Researcher: How can a small protein grip a site made mostly of loops, where a tryptophan and a proline lie among polar and charged side chains? The target is a Streptomyces protein of peptidase inhibitor family I36, and the design is a 64-residue minibinder.

Target sequence: MNTHKRIALGFASLALAGGGLGGGVAVAADDGEATTQSRQAGLTTMQSAELQRQVDAVIAESGGRQVAANIVDLGHGASVRLVVPGEKYVRDLATTRGPVTAPIQAVCPNKDFCAYQGTNYTGHEQRFGECYKQDLKGSGWSGSGSWYNNQSQWYMRAEMYGKAGNRVYQDDGPGSHDQNANWRPVWSIKPC

Starting binder: MYAIVKMTIHSDNEEDKKEFNEAYKRLRKAHGDIVDENQLEIYRKMAKHFLKKGNTVTLEVEEV

This is the structural model for those sequences.
């Protein structure tokens, strides 16, 4: 009688029994909507596997829930949106079939504050859709990046905090942005 | 829609005038002279806030 085996994707696969295990050990039981979405969006098998390892790492750090091939819901209106390996800009994998070449499609949605690990709105994105302080998730916040305040109330100024809980920066509210921000002193953001 | 916006406060309350003028300066710096519908709504919400505090606020809107 043959047993089925699930293939673990990265470190977090040890913690993702529901997503990585089935009735045996030889079957890839994590073949859900995320895998289908990645294929339809034009990712190679290698890109999909690496993306899932990165998602699993964010889940392991944050306790968040995967809601798309490249998106981890952090709760409180916040999310992490990962760039496909080899691409520069975050994209919507449900509606795009290849890399975006301009930041317009990666522009922060109305009502959100958005932080980017890379300059000029490149790299992994953490979105803040509610006025709730969140730690920055992942390891890429140690250099130069970018942010955009697209929130909808005149008083919503984002505040950035260091490891000790000290405020290190306050933005100018809706419409303000920085294409070359220094993430090194920043540990968490309260978007308003 | 796009519009040119100008907003002013008339108030005897010095704290309200200071808060208004500082916020208005930040919005003007961030948005420039011409705003879209989402940005215009931000100005409307600000005007409503300071009106509720007992101030007089004028909001001039010229569509472009």
């Amino acid at each position: 009688m043959n047993t089925h085996k699930r293939i673990a994707l990265g470190f977090a696969s040890l913690a993702l029994a529901g997503g990585g295990l089935g009735g045996g050990v030889a079957v890839a039981a994590d073949d859900g909507e995320a895998t289908t979405q990645s294929r339809q969006a034009g990712l190679t098998t290698m890109q999909s596997a690496e993306l899932q390892r990165q998602v699993d790492a964010v889940i392991a750090e944050s306790g968040g829930r995967q809601v798309a091939a490249n998106i981890v819901d952090l709760g409180h209106g916040a999310s992490v949106r990962l760039v496909v390996p080899g691409e520069k800009y975050v994209r919507d994998l449900a509606t795009t079939r290849g890399p975006v070449t301009a930041p317009i499609q990666a522009v922060c949605p109305n009502k959100d504050f958005c932080a980017y690990q890379g300059t000029n709105y490149t790299g992994h994105e953490q979105r803040f859709g509610e006025c709730y302080k969140q730690d920055l998730k992942g390891s890429g916040w140690s250099g130069s990046g970018s942010w955009y305040n697209n929130q909808s109330q005149w008083y919503m100024r984002a505040e950035m905090y260091g490891k000790a809980g000290n405020r290190v920066y306050q933005d100018d509210g809706p419409g303000s942005h920085d294409q070359n921000a220094n993430w090194r002193p920043v540990w968490s953001i309260k978007p308003c | 829609m796009y519009a040119i916006v100008k907003m002013t406060i008339h108030s005897d309350n010095e704290e309200d005038k200071k808060e208004f003028n500082e916020a208005y300066k930040r919005l003007r710096k961030a948005h420039g002279d011409i705003v879209d519908e989402n940005q215009l709504e931000i100005y409307r919400k600000m005007a409503k806030h300071f009106l509720k505090k007992g101030n007089t606020v004028t909001l001039e809107v010229e569509e472009v």

Modeller: It has to cover nonpolar surface without stranding polar groups away from water or hydrogen-bond partners. The starting binder presents two helices to the site. Every structure here, and every gain, loss or lack of change, is a computational estimate rather than a measurement.

Researcher: The first round substitutes E19A in the binder's helix 1. What happens?

Modeller: The prediction is essentially unchanged. E19 rests against target W154, whereas alanine keeps no lasting contact with the target. That contact seems to contribute little in this setting, and the starting design remains the current lead.

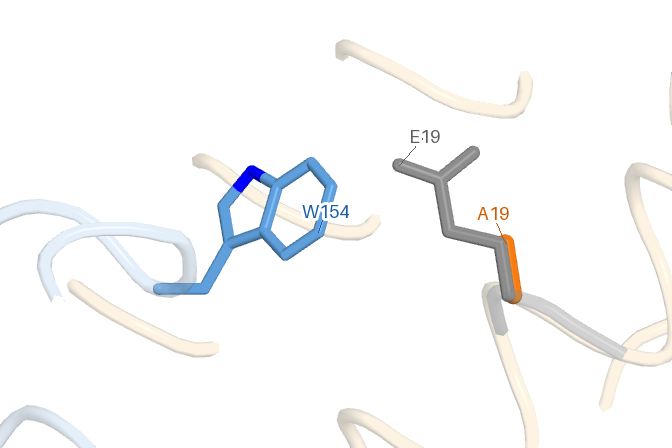
E19A is shown beside target W154, with the old side chain gray, the new one orange and target residues blue. Only one of the repeated predictions is pictured each time, with dashes for its possible hydrogen bonds; the text follows the consensus of the predictions, so the two can differ.

Researcher: What about H31F in helix 1 together with K45D in helix 2?

Modeller: The modelled interface improves, and both substitutions enter the current lead. H31 hydrogen-bonds to the backbone of target P174; phenylalanine instead lies against target P174 and G175, a plausible seat for a nonpolar ring. K45 touches target Q153 and hydrogen-bonds to the backbone of target S152, while aspartate hydrogen-bonds to Q153. A salt bridge between binder K29 and target D172 disappears. Since the substitutions arrive together, neither can take the credit alone.

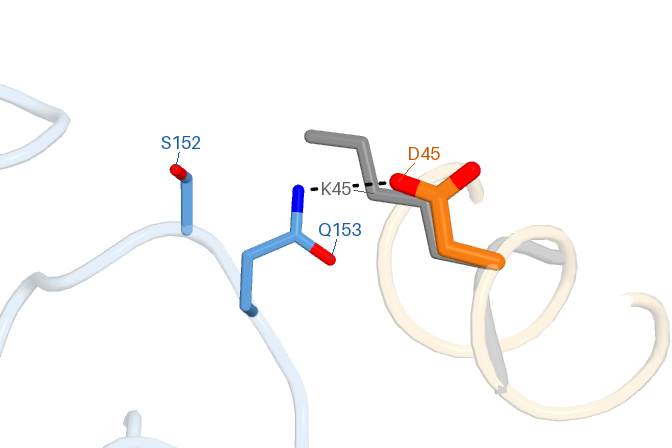
K45D is shown with target S152 and Q153.

Researcher: How does L27V in helix 1 fare when paired with D45F?

Modeller: The pair brings a large predicted loss and is dropped. L27 sits against target P174, but valine only grazes target W154. Phenylalanine at 45 contacts target Q153 and W154 without aspartate's hydrogen bond. Binder A23 and F50 both lose W154, although K29 regains its salt bridge. Either substitution, or both, could be responsible.

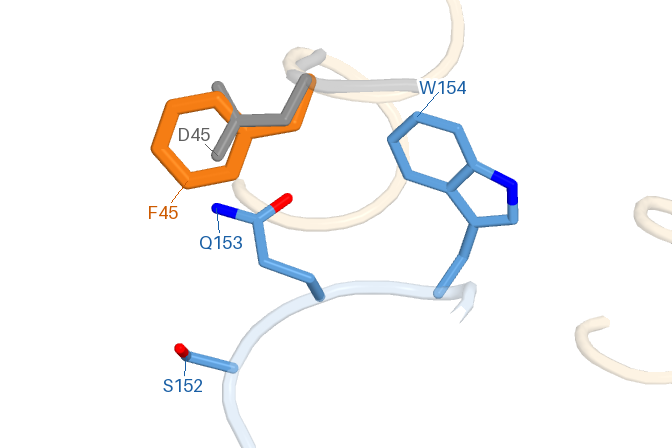
D45F is shown with target S152, Q153 and W154.

Researcher: And A30L, in helix 1?

Modeller: It is predicted to destabilize the complex severely, so alanine stays. A30 fits against target G175, while leucine meets target D172 and S176 in a shifted pose. Binder L27 loses target P174, F31 loses G175, and D45 loses its hydrogen bond to target Q153. Glycine allows a close approach, and the larger side chain probably prevents it.

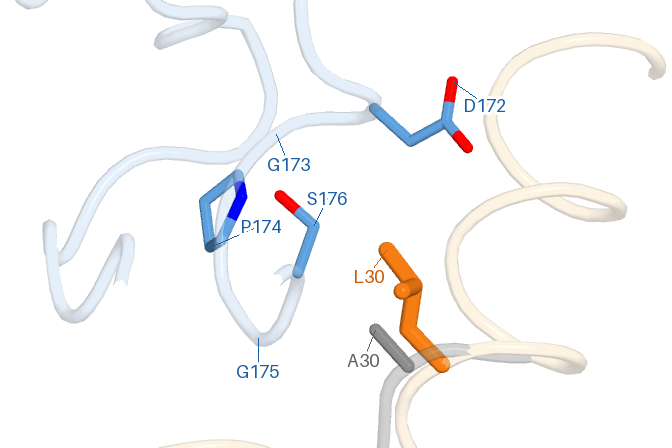
A30L is shown along target residues D172 to S176.

Researcher: What does M46R do in helix 2?

Modeller: The modelled interface deteriorates sharply, and methionine is kept. M46 lies against target W154, but the arginine variant cannot be placed reliably on the target, so its contacts are unknown. One plausible explanation is the cost of putting a charge where a nonpolar side chain covers the tryptophan.

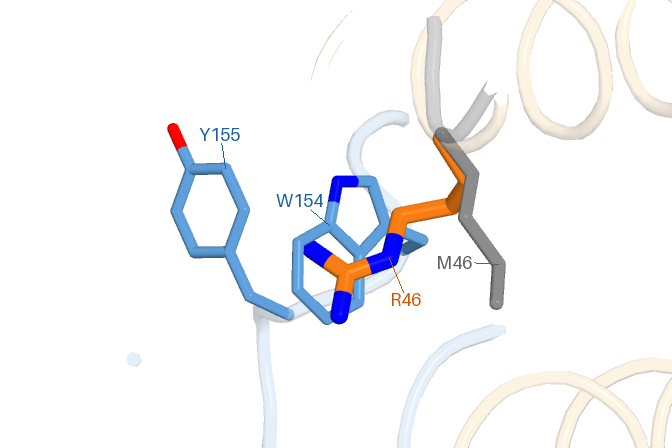
M46R is shown near target W154 and Y155, with the variant laid onto the earlier design's pose.

Researcher: What comes of K29Y in helix 1?

Modeller: A predicted loss, which leaves lysine in place. K29 only brushes target D172 in the current lead, and tyrosine finds no consistent partner. Removing a positive charge near the aspartate may matter, but such sparse contacts do not settle the cause.

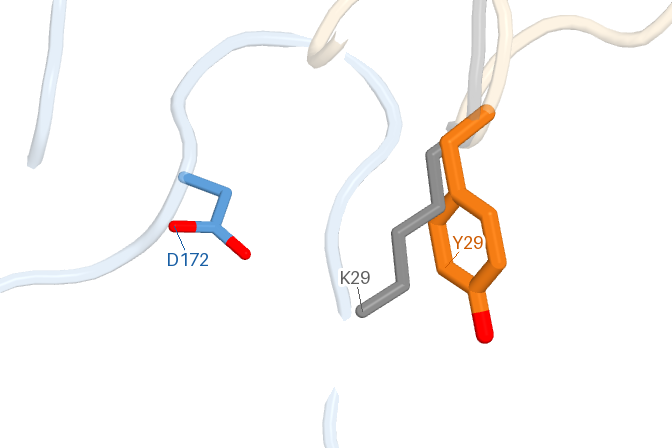
K29Y is shown with target D172.

Researcher: Suppose helix 1 takes both E19G and R26F?

Modeller: Together they are predicted to destabilize the complex greatly, and neither is kept. Glycine gives up E19's faint contact with target W154. R26 lies against target R157 and D172, while phenylalanine retains only D172. Removing the positive charge near R157 might look helpful, but it also removes a charge complementary to D172, and glycine tends to weaken helices. This round cannot separate those effects.

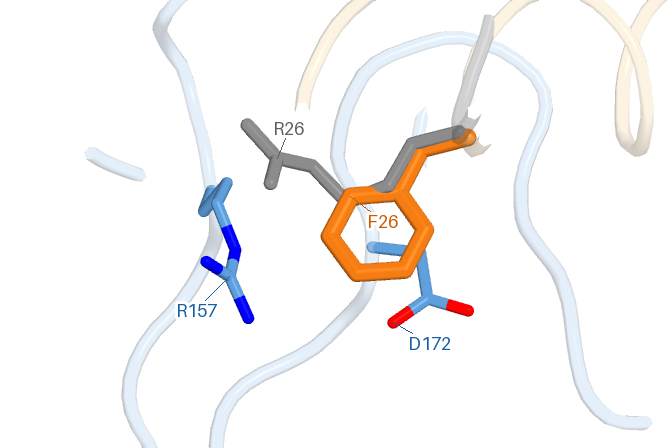
R26F is shown with target R157 and D172.

Researcher: What does E19A do now that the current lead carries F31 and D45?

Modeller: Here the modelled interface deteriorates, so E19 stays. Its light touch on target W154 vanishes, the binder shifts, and D45 loses its hydrogen bond to target Q153. So faint a contact hardly explains the shift. The same substitution is neutral in the starting design, which shows that an outcome can depend on the surrounding sequence.

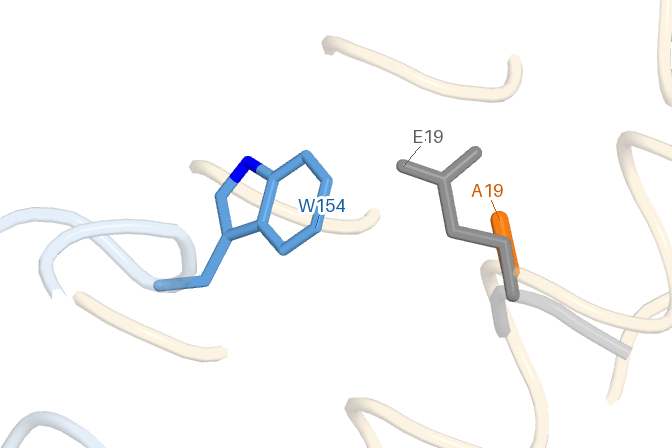
E19A is shown next to target W154.

Researcher: And L27V by itself?

Modeller: The predicted loss is large, and leucine is retained. L27 reaches target P174, whereas valine holds no target residue consistently. The pose moves and the hydrogen bond from binder D45 to target Q153 breaks. Leucine's extra reach probably helps seat the helix. L27V could therefore account for the earlier paired loss, leaving the effect of D45F alone unknown.

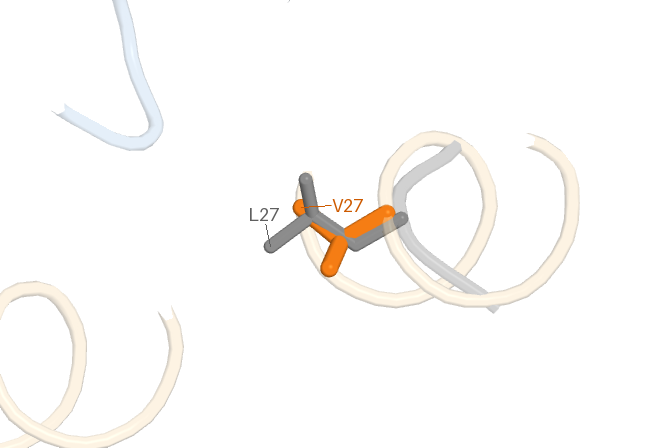
L27V is shown with the old binder laid onto the new pose and no target residue close enough to draw.

Researcher: How does the binder respond to A30E?

Modeller: With a large predicted loss, so the current lead stands. Glutamate keeps alanine's contact with target G175 and adds target D172 and S176, bringing two negative charges close together. Binder K29 regains its salt bridge to D172, but D45 loses its hydrogen bond. Repulsion may contribute, though uncharged leucine also fares poorly, suggesting that size is the shared problem.

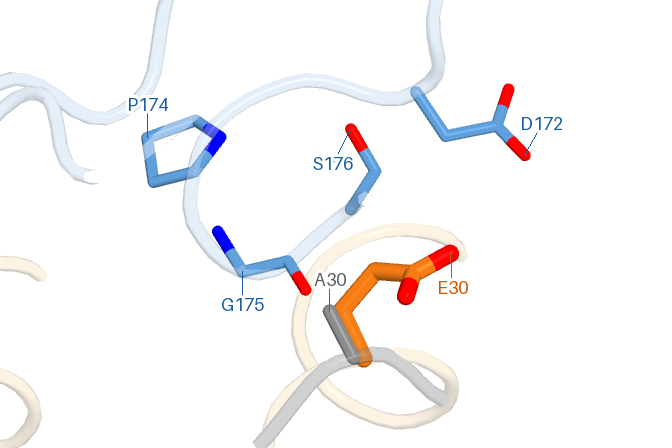
A30E is shown with target D172, P174, G175 and S176.

Researcher: What about I42S in helix 2?

Modeller: Serine is predicted to destabilize the complex substantially and is not adopted. I42 spans target S152, W154 and P174. Serine trades that coverage for a hydrogen bond to the S152 backbone, and binder D45 loses its bond to target Q153. The new polar contact apparently cannot replace the nonpolar bulk between tryptophan and proline.

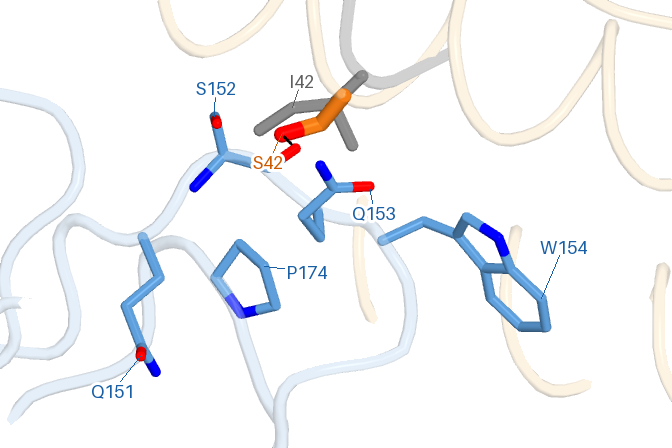
I42S is shown with target Q151 to W154 and P174.

Researcher: And F50I, further along that helix?

Modeller: The modelled interface deteriorates greatly, so F50 remains. Its ring meets target W154, while isoleucine makes no lasting target contact. Binder L27 also loses target P174, and the D45 hydrogen bond goes. Being nonpolar seems insufficient here; the ring's reach or flat shape probably matters.

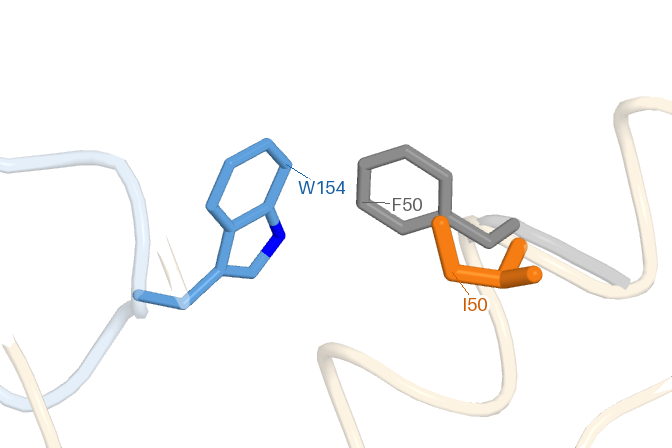
F50I is shown with target W154.

Researcher: What happens with N38Y in helix 2?

Modeller: It is predicted to stabilize the complex, and Y38 joins F31 and D45 in the current lead. Asparagine contacts only target N110. Tyrosine lies against target N110 and S152 and hydrogen-bonds to the target backbone at K111, N150, Q151 and S152. Its ring probably covers loop surface while carrying the hydroxyl within reach of backbone groups, though those bonds need not all exist at once.

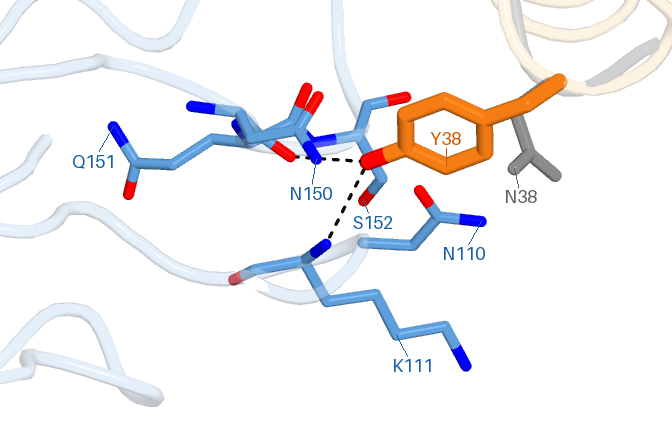
N38Y is shown with target N110, K111, N150, Q151 and S152.

Researcher: With Y38 present, how does A30L fare?

Modeller: It gives a predicted loss, and alanine stays. Leucine keeps target G175 and adds target D172 and S176, while binder R26 gains a hydrogen bond to the D172 backbone. Yet binder L27 again loses target P174, and F31 loses G175. The setback is smaller than before, but bulk here still appears to unseat its neighbours.

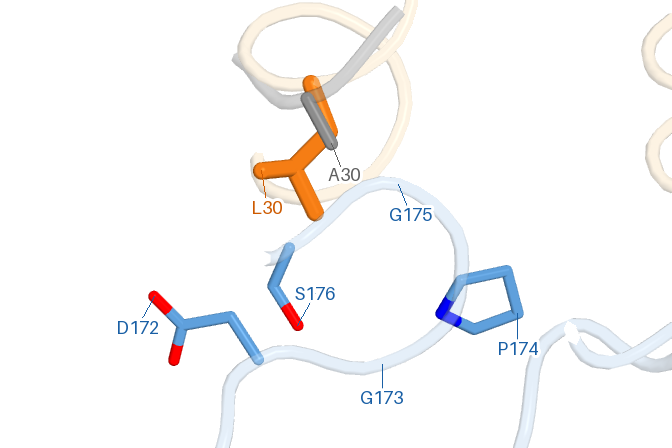
A30L is shown beside the target stretch from D172 to S176.

Researcher: What about M46L?

Modeller: The modelled interface holds about level, and the current lead keeps methionine. Both side chains rest against target W154, which, given the arginine result, suggests a preference for nonpolar character. Binder D45 loses its hydrogen bond to target Q153 here too, so that bond's disappearance is unlikely to explain the earlier large losses by itself.

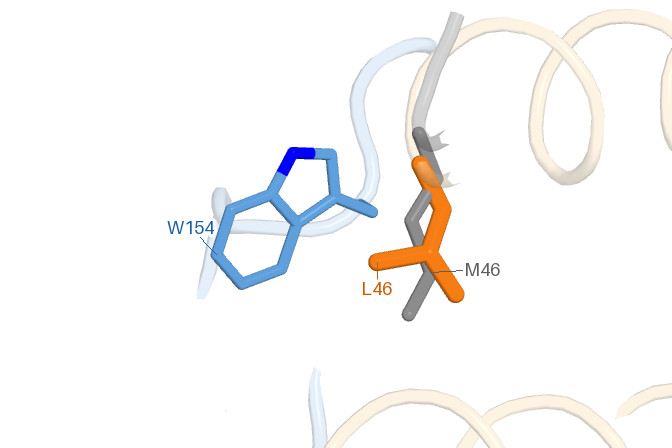
M46L is shown with target W154.

Researcher: And E19L?

Modeller: No appreciable change is predicted, so E19 is retained. Glutamate and leucine both lie against target W154 in this setting. The negative charge therefore seems dispensable when another side chain can supply the contact.

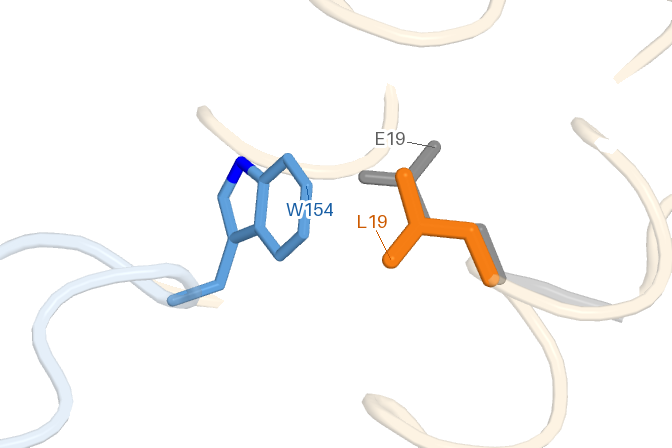
E19L is shown with target W154.

Researcher: What follows from R26H in helix 1 with H49Y in helix 2?

Modeller: The pair is predicted to destabilize the complex and is not carried forward. Histidine at 26 gives up arginine's contact with target R157, touches target D172, G173 and S176, and hydrogen-bonds to the target backbone at D172, G173 and P174. Tyrosine at 49 meets target W154, as H49 does. Meanwhile, binder L27 loses P174 and F31 loses target G175. Those losses may outweigh the new bonds, but neither substitution can be blamed alone.

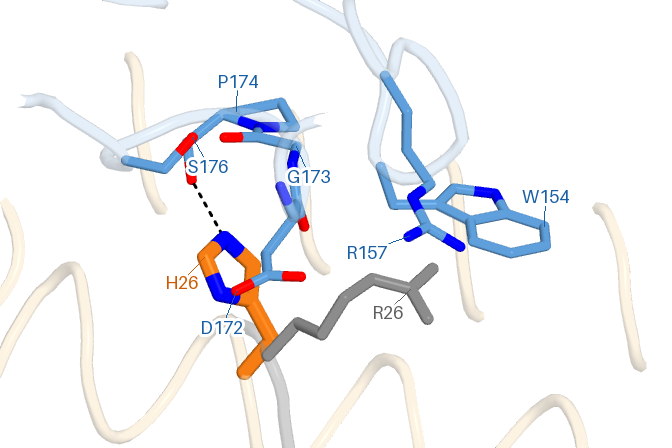
R26H is shown with target W154, R157, D172, G173, P174 and S176.

Researcher: Which design comes out best overall?

Modeller: The one carrying H31F, N38Y and K45D. It shows a large predicted gain over the start, and its interface is modelled with confidence, although whether it really binds is unknown.

Final binder: MYAIVKMTIHSDNEEDKKEFNEAYKRLRKAFGDIVDEYQLEIYRDMAKHFLKKGNTVTLEVEEV

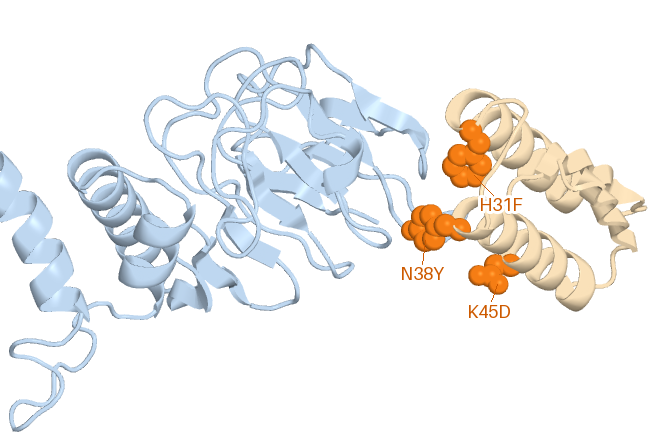
The final complex is shown with the target pale blue, the binder pale orange and the side chains introduced by H31F, N38Y and K45D as orange spheres.

Researcher: So what does this target want from a binder?

Modeller: The predictions favor a largely nonpolar cradle around target W154, formed by binder A23, I42, M46, H49 and F50, with E19 also touching. They favor nonpolar bulk over serine at 42, methionine or leucine over arginine at 46, and phenylalanine over isoleucine at 50. Position 19 accepts glutamate or leucine, while trimming it to alanine can cost. The preferences at 23 and 49 remain unresolved.

Along target P174 and G175, they favor a close fit from the binder: leucine's reach at 27 and a small alanine at 30, with phenylalanine at 31 supported only jointly with aspartate at 45. At binder position 38, they favor tyrosine, which offers the target's loops both a ring and a hydrogen-bonding tip. They also support keeping binder K29 and, less certainly, R26 near target D172. The changes to avoid are enlarging 30, shortening 27, 42 or 50, and adding hydrogen bonds at the expense of close packing around the target's tryptophan and proline.